Antibody variants against a Maribacter DUF7668 protein

The target is a DUF7668 domain-containing protein from Maribacter: MIDNDMHQLAYNLNNELLDYINHRNLNKLNSNYGITSAMFEEIEEVINDVGVDLKKVGLKIKGGKLLDIWEFDELNGYGVEVDLITINGERTDLTLITELDKVGEGYKLEYRQLGVM

The starting antibody has a heavy chain (HC) and a light chain (LC), each numbered sequentially: VH: DVQLQESGPSLVKPSQTLSLTCSVTGDSVSSNSWSWIRKFPGNRLEYMGYVRVSGSTHYNPSLKSRISITRDTSKNQYYLDLNSVTTEDTATYYCANLFLNYWGQGTLVTVSA VL: DIVLTQSPATLSVTPGNSVSLSCRASQSVGDKLHWYQQKSHESPRLLIKYAKTLESGIPSRFSGSGSGTDFTLSINSVETEDFGMYFCQQKDPPNYTFGGGTKLEIK

Backbone model:
Amino acid sequence: MIDNDMHQLAYNLNNELLDYINHRNLNKLNSNYGITSAMFEEIEEVINDVGVDLKKVGLKIKGGKLLDIWEFDELNGYGVEVDLITINGERTDLTLITELDKVGEGYKLEYRQLGVM
Amino acid sequence: DVQLQESGPSLVKPSQTLSLTCSVTGDSVSSNSWSWIRKFPGNRLEYMGYVRVSGSTHYNPSLKSRISITRDTSKNQYYLDLNSVTTEDTATYYCANLFLNYWGQGTLVTVSA
Amino acid sequence: DIVLTQSPATLSVTPGNSVSLSCRASQSVGDKLHWYQQKSHESPRLLIKYAKTLESGIPSRFSGSGSGTDFTLSINSVETEDFGMYFCQQKDPPNYTFGGGTKLEIK
Repeated sequence: MIDNDMHQLAYNLNNELLDYINHRNLNKLNSNYGITSAMFEEIEEVINDVGVDLKKVGLKIKGGKLLDIWEFDELNGYGVEVDLITINGERTDLTLITELDKVGEGYKLEYRQLGVM
Repeated sequence: DVQLQESGPSLVKPSQTLSLTCSVTGDSVSSNSWSWIRKFPGNRLEYMGYVRVSGSTHYNPSLKSRISITRDTSKNQYYLDLNSVTTEDTATYYCANLFLNYWGQGTLVTVSA
Repeated sequence: DIVLTQSPATLSVTPGNSVSLSCRASQSVGDKLHWYQQKSHESPRLLIKYAKTLESGIPSRFSGSGSGTDFTLSINSVETEDFGMYFCQQKDPPNYTFGGGTKLEIK
């Protein structure tokens, strides 16, 4: 069972990550999410392969159900899947796959994969 | 082009462990999340579980006490172990990616005395 | 857990006619409902993703509709290659489920 606080935390952090991706903020991608320039090139390639040009249009979380989140069986974190649309509202085939890992009394969002459905 | 191929025994005795291998080509097993699915006689499909890019797993609750999904990045393979099988585990087993848009060909495993 | 109920279990159709297959979810899945085709001796094949979006390479005679709990796969002018099993699948992590399937067979 996932409460509203965990949904909101996952939403806020995935939005922050997307903001850094949209603006190509390599410093914040690296410092906040461990995303190197090489990893970002892979992310960009996946985005380009589905026909999205980040230089022209950004990505955002698809509305409706905020995002898919579930607690790991070990009860030490959460899996998160976030379907993406363009900022103009156009569907993409992209799903951002992240995790909330427990760190002390809080959580840290970890980037795992940008998947294509 | 991602390709998935199941391998393993076609016959397993009750109470034994069913062990299957999925060989992945065209992608690195460490770069994706990977699933096992099975189809029972009578055409019912069951999602068994997956291993995420991080190595974390999730298992169908009905199987949680008996199932293990692991991987070996040096061989570019991932594995299913299902312990303590019964005849009700007879099925065609498929490997697939997390999004279920790439599937292996399937391998029939019969559990029989 | 979310239960997907497909109807009818078997649908007999003459090629050239159109059909609709139903999938109902026990609770809302939004648009996270996908349709798969499985022909004899083949692996499942994704047809429709997110209720309505046609997968690349799938003929345009296939279409999907619905949201929430009630979903429909439509096949306009069924061709002989279309006969086989059709499954809906919901992706509400972590517990993904399939419907029981509809067998599309020649009348």

Every structure and binding outcome here is a computational prediction, not a measurement.

1. The starting antibody is the first working design. HC S33 hydrogen-bonds to target Q113, HC S54 touches target E99 and R112, and LC P93 rests against target D68 and W70. Does it hold on as well with S to Y at HC position 33, S to N at HC 54 and P to A at LC 93? No, predicted binding is far weaker. No reliable pose emerges, so crowding by tyrosine is only a guess.

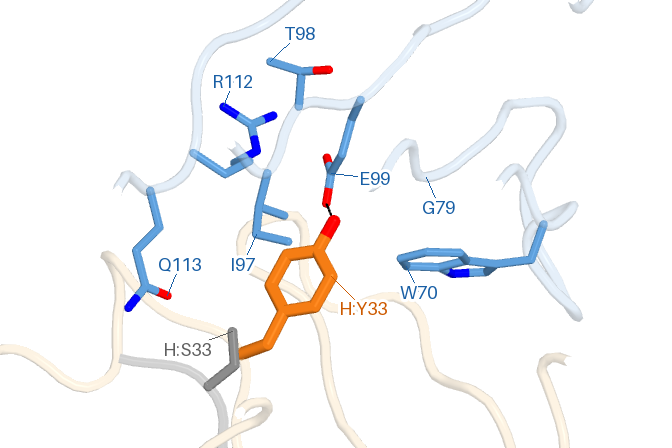
HC S to Y at position 33 near target I97, E99 and Q113, with the old side chain gray, the new orange and the target blue. Only one of the repeated predictions is pictured each time, with dashes for its possible hydrogen bonds; the description keeps to bonds found in a majority of the models.

2. HC V53 leans on target Q113, and LC D31 forms salt bridges with target K62 and R91. Would a variant with V to S at HC 53 and D to Y at LC 31 outcompete the working design? No, it is predicted to lose badly. Its placement is uncertain, leaving the cause unclear.

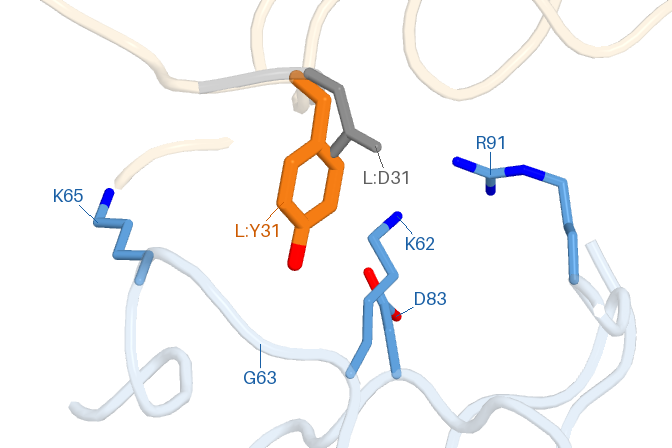
LC D to Y at position 31, overlaid on the earlier pose near target K62 and R91.

3. HC F99 lies against target T95, I97, G115 and M117, while LC P93 and P94 meet target W70. Which way would binding move with F to Y at HC 99, P to F at LC 93 and P to A at LC 94? Sharply downward, most likely. Without a trustworthy pose, no single mutation can be blamed.

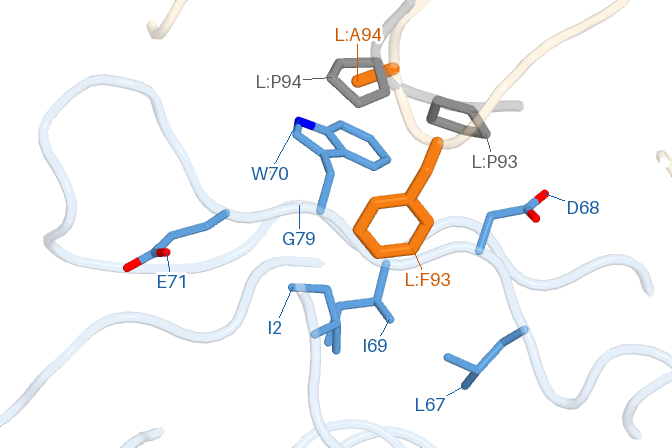
LC P to F at position 93 and P to A at 94, overlaid on the earlier pose near target D68 and W70.

4. LC D31 pairs with target K62 and R91, and LC Y50 touches target R91 and M117. Does the grip survive D to Q at LC 31 and Y to F at LC 50? No, it is predicted to weaken greatly. A charge and a hydroxyl disappear, but the modelled complex is too uncertain to show which matters.

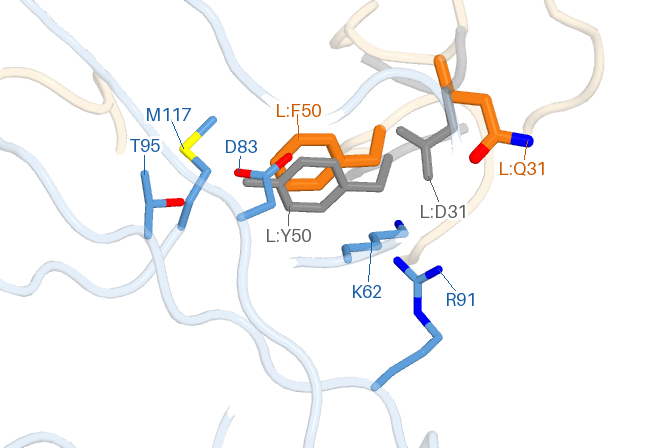
LC Y to F at position 50 and D to Q at 31, near target K62, D83 and R91.

5. HC S31 grazes target Q113, and LC Y50 sits against target R91 and M117. Would S to I at HC 31 with Y to R at LC 50 beat the working design? No, it would plausibly lose by a wide margin. No dependable pose appears, though the new arginine might repel target R91.

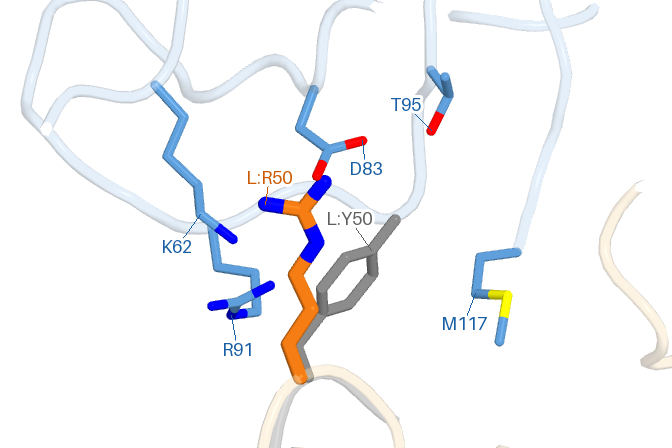
LC Y to R at position 50, overlaid on the earlier pose near target R91 and M117.

6. HC R52 touches target W70 and F72 and pairs with target E99. HC N101 bonds to target V116's backbone, and LC P93 meets target D68 and W70. Where would binding go with R to W at HC 52, N to K at HC 101 and P to F at LC 93? Probably nowhere, and the working design stays. HC W52 spreads onto target G79 and I97, HC K101 loses the backbone bond, and LC F93 touches only target D68. Aromatic packing may offset the lost polar bonds.

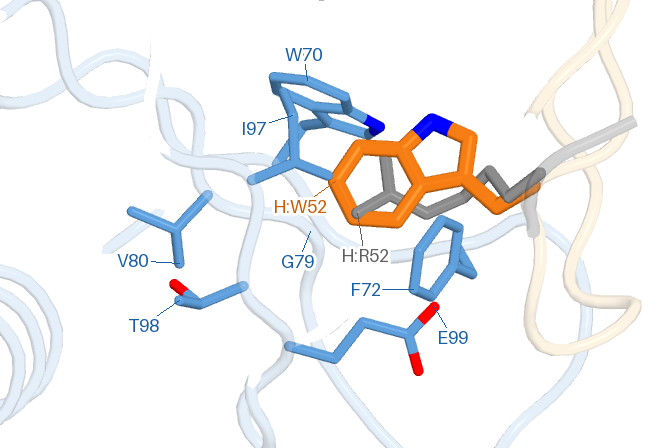
HC R to W at position 52, near target W70, F72, I97 and E99.

7. HC R52 bridges to target E99, which HC S56 only brushes. Does the antibody hold on as well with R to F at HC 52 and S to R at HC 56? Yes, and far better by prediction, so both mutations join the working design. HC F52 packs against target W70, F72, I97 and E99, while HC R56 forms salt bridges with target E99 and D101. The pair probably divides the labor, with a ring on the hydrophobic patch and a positive charge beside the acids.

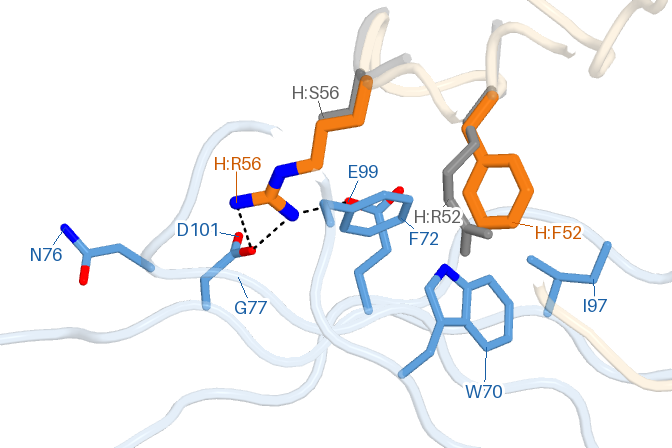
HC R to F at position 52 and S to R at 56, near target W70, F72, E99 and D101.

8. HC N32 and S33 hydrogen-bond to target Q113, and HC R56 pairs with target E99 and D101. Would N to R at HC 32, S to N at HC 33 and R to N at HC 56 outcompete the working design? No, the predicted loss is large. HC R32 finds target E42, but the bonds to target Q113 vanish, and HC N56 offers target E99 only a hydrogen bond. Both losses probably contribute.

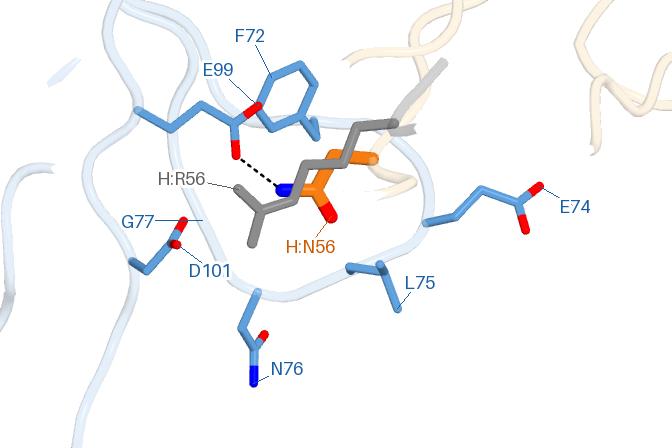
HC R to N at position 56, near target F72, L75, E99 and D101.

9. HC S33 bonds to target Q113, HC F99 covers target T95, I97, G115 and M117, and LC P93 touches target D68, W70 and E81. How would binding shift with S to D at HC 33, F to W at HC 99 and P to V at LC 93? Downward, most likely. HC D33 still bonds to target Q113, but HC W99 leaves target G115 and LC V93 makes no lasting contact. HC F52 also slips off target I97 and E99, suggesting poorer seating.

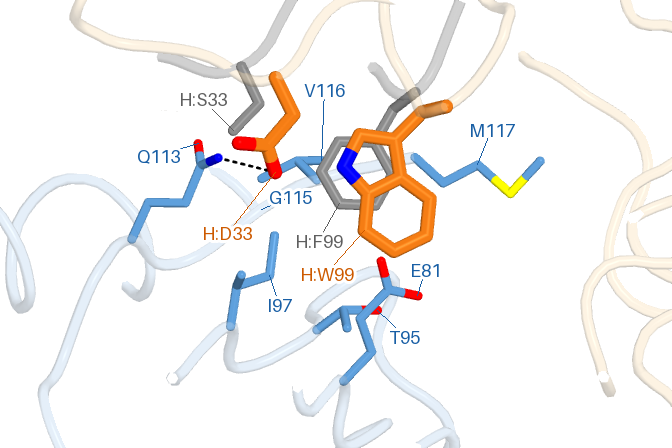
HC F to W at position 99 and S to D at 33, near target I97, Q113 and M117.

10. HC S54 bonds to target E99, HC F99 lies across the target's I97 patch, and LC Y96 bonds to target E81. Does binding hold with S to E at HC 54, F to I at HC 99 and Y to H at LC 96? No, it is expected to fall steeply. Those hydrogen bonds go, and HC I99 shifts toward target V116 and M117. Glutamate near target E99 may also bring repulsion.

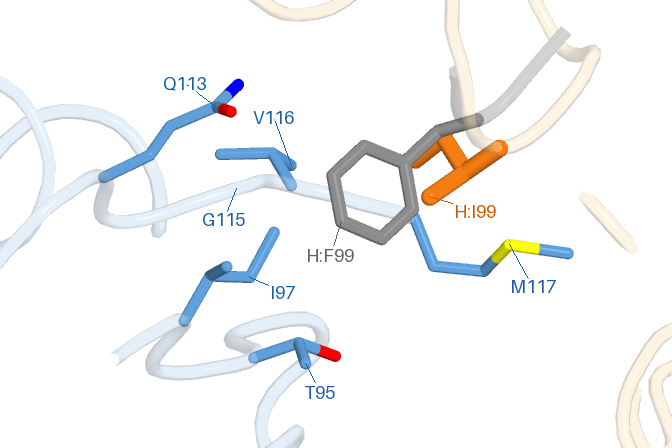
HC F to I at position 99, near target I97, V116 and M117.

11. LC P93 touches target D68, W70 and E81, and LC P94 touches target W70. Would P to F at LC 93 with P to G at LC 94 outcompete the working design? Yes, plausibly it would, and both are kept. The new residues hydrogen-bond through their backbones to target D68, while HC Y50 engages target W70. Proline has no backbone NH to donate, so replacing both probably lets the reshaped loop bond to this acid.

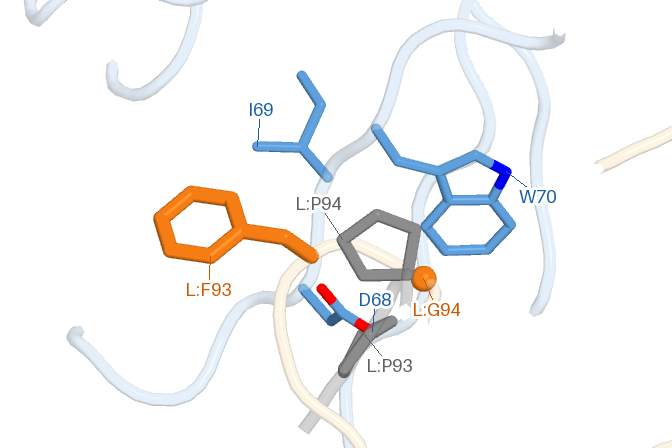
LC P to F at position 93 and P to G at 94 near target D68 and W70, with the old binder overlaid on the new pose.

12. HC G55 skims target L75, and LC D31 pairs with target K62. Which way would G to E at HC 55 and D to S at LC 31 move binding? It probably stays flat, so neither is adopted here. HC E55 grazes target E74, and LC S31 gives up the salt bridge, which seems dispensable in this setting.

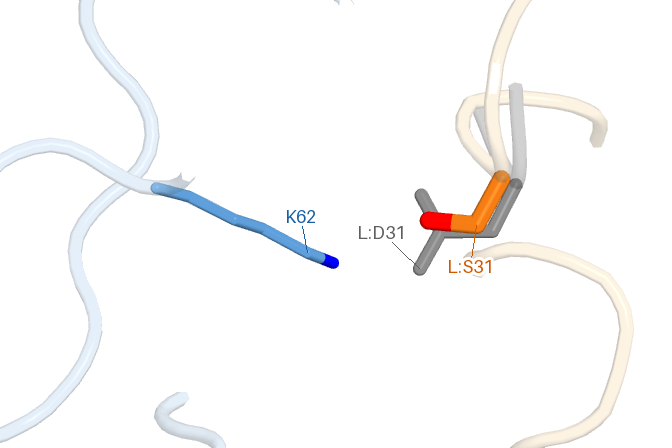
LC D to S at position 31, near target K62.

13. HC L98 brushes target E81 and I97, LC K49 binds target D93 and M117's backbone, and LC T53 bonds to target R91. Is the hold as good with L to V at HC 98, K to Y at LC 49 and T to E at LC 53? No, it is predicted to be weaker. HC V98 only grazes target E81, and LC E53 gains a salt bridge to target R91. LC Y49 hydrogen-bonds to target D93 but lacks lysine's charge and bond to target M117, perhaps the greater loss.

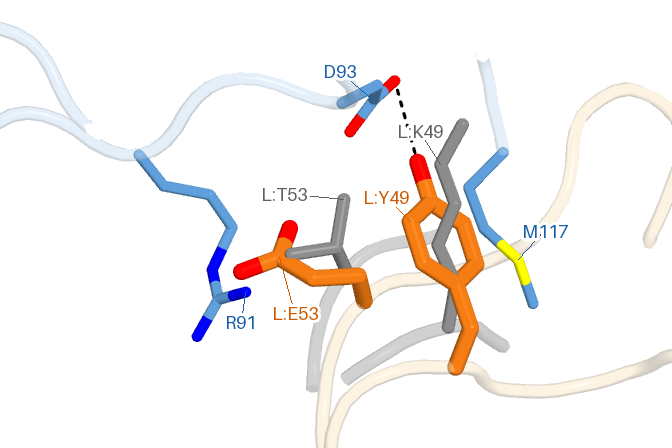
LC K to Y at position 49 and T to E at 53, near target R91, D93 and M117.

14. HC N32 bonds to target Q113, HC R56 to target E99 and D101, and HC T57 to target D73 and E74. Would N to S at HC 32, R to K at HC 56 and T to K at HC 57 win out? Plausibly not; they look evenly matched, and the working design stands. HC S32 barely reaches target Q113, but HC K56 keeps the salt bridges and HC K57 the backbone bond to target D73. Positive charge appears to be what counts at HC 56.

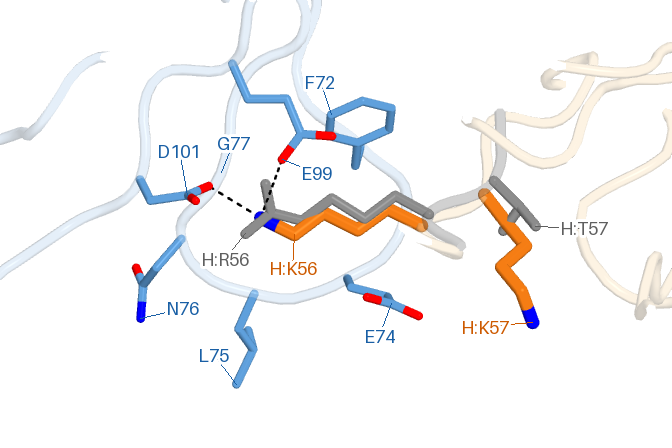
HC R to K at position 56 and T to K at 57, near target E74, E99 and D101.

15. LC D92 sits close to the like-charged target D68, to which LC F93's backbone bonds. What would D to K at LC 92 and F to P at LC 93 do to binding? Lower it, most likely. LC K92 finds no stable partner. LC P93 packs against target D68, I69 and W70, but the backbone bonds from LC 93 and 94 disappear, probably because proline removes a donor and constrains the loop.

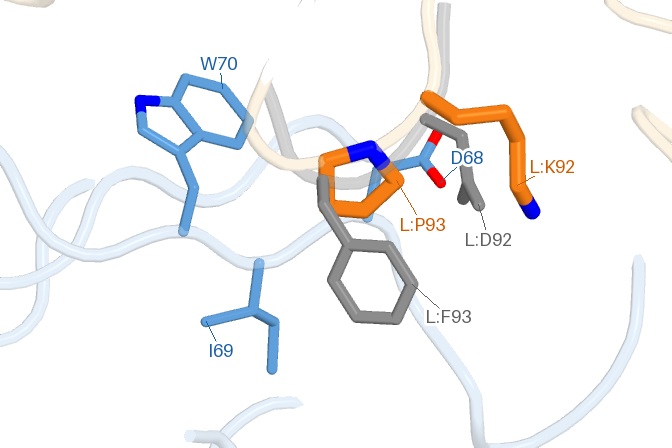
LC F to P at position 93 and D to K at 92, near target D68, I69 and W70.

16. HC G55 skims target L75, HC F99 covers target T95, I97 and G115 through M117, and LC D92 neighbors target D68. Does the antibody hold on as well with G to E at HC 55, F to M at HC 99 and D to N at LC 92? Yes, and the prediction is better still, so all are kept. HC E55 grazes target E74, HC M99 packs only on target G115, and LC N92 brushes target D68. Relief of charge repulsion at LC 92 may help, but the contacts do not explain any benefit from methionine.

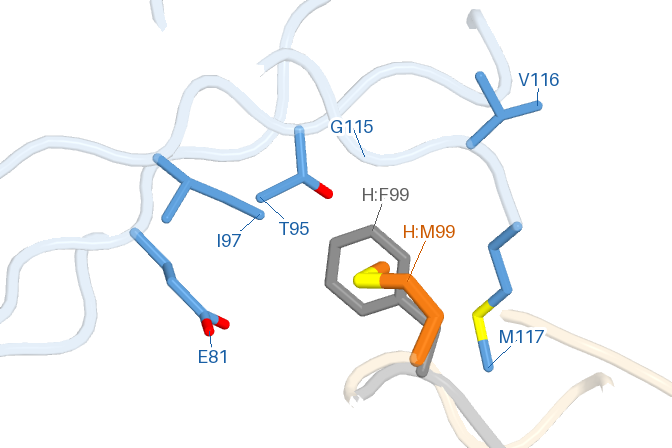
HC F to M at position 99, near target I97, G115 and M117.

This variant is the best overall, predicted to bind far better than the start: VH: DVQLQESGPSLVKPSQTLSLTCSVTGDSVSSNSWSWIRKFPGNRLEYMGYVFVSERTHYNPSLKSRISITRDTSKNQYYLDLNSVTTEDTATYYCANLMLNYWGQGTLVTVSA VL: DIVLTQSPATLSVTPGNSVSLSCRASQSVGDKLHWYQQKSHESPRLLIKYAKTLESGIPSRFSGSGSGTDFTLSINSVETEDFGMYFCQQKNFGNYTFGGGTKLEIK

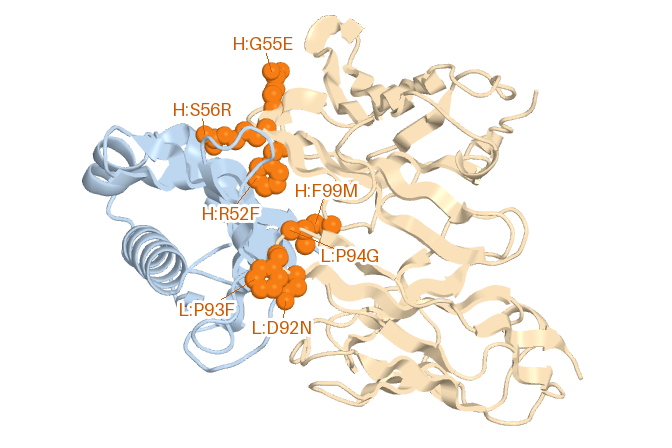
The final complex, with the target pale blue, the antibody pale orange and changed side chains as orange spheres.

What does this target want from a binder? The predictions favor an aromatic ring at HC 52 against target W70, F72 and I97, paired with arginine or lysine at HC 56 for target E99 and D101. Near target D68, they favor a neutral LC 92 and backbone donors at LC 93 and 94, supplied here by phenylalanine and glycine. Small polar residues at HC 33 and 54 serve target Q113 and E99, while LC K49 and Y50 hold the target's D93 and M117 region. Methionine or phenylalanine suits HC 99.

Because mutations always came in groups, the cautions are tentative. The predictions argue against removing the charge at HC 56 or LC 49, restoring proline at LC 93, placing an acid at HC 54, or replacing HC S33 or LC Y50.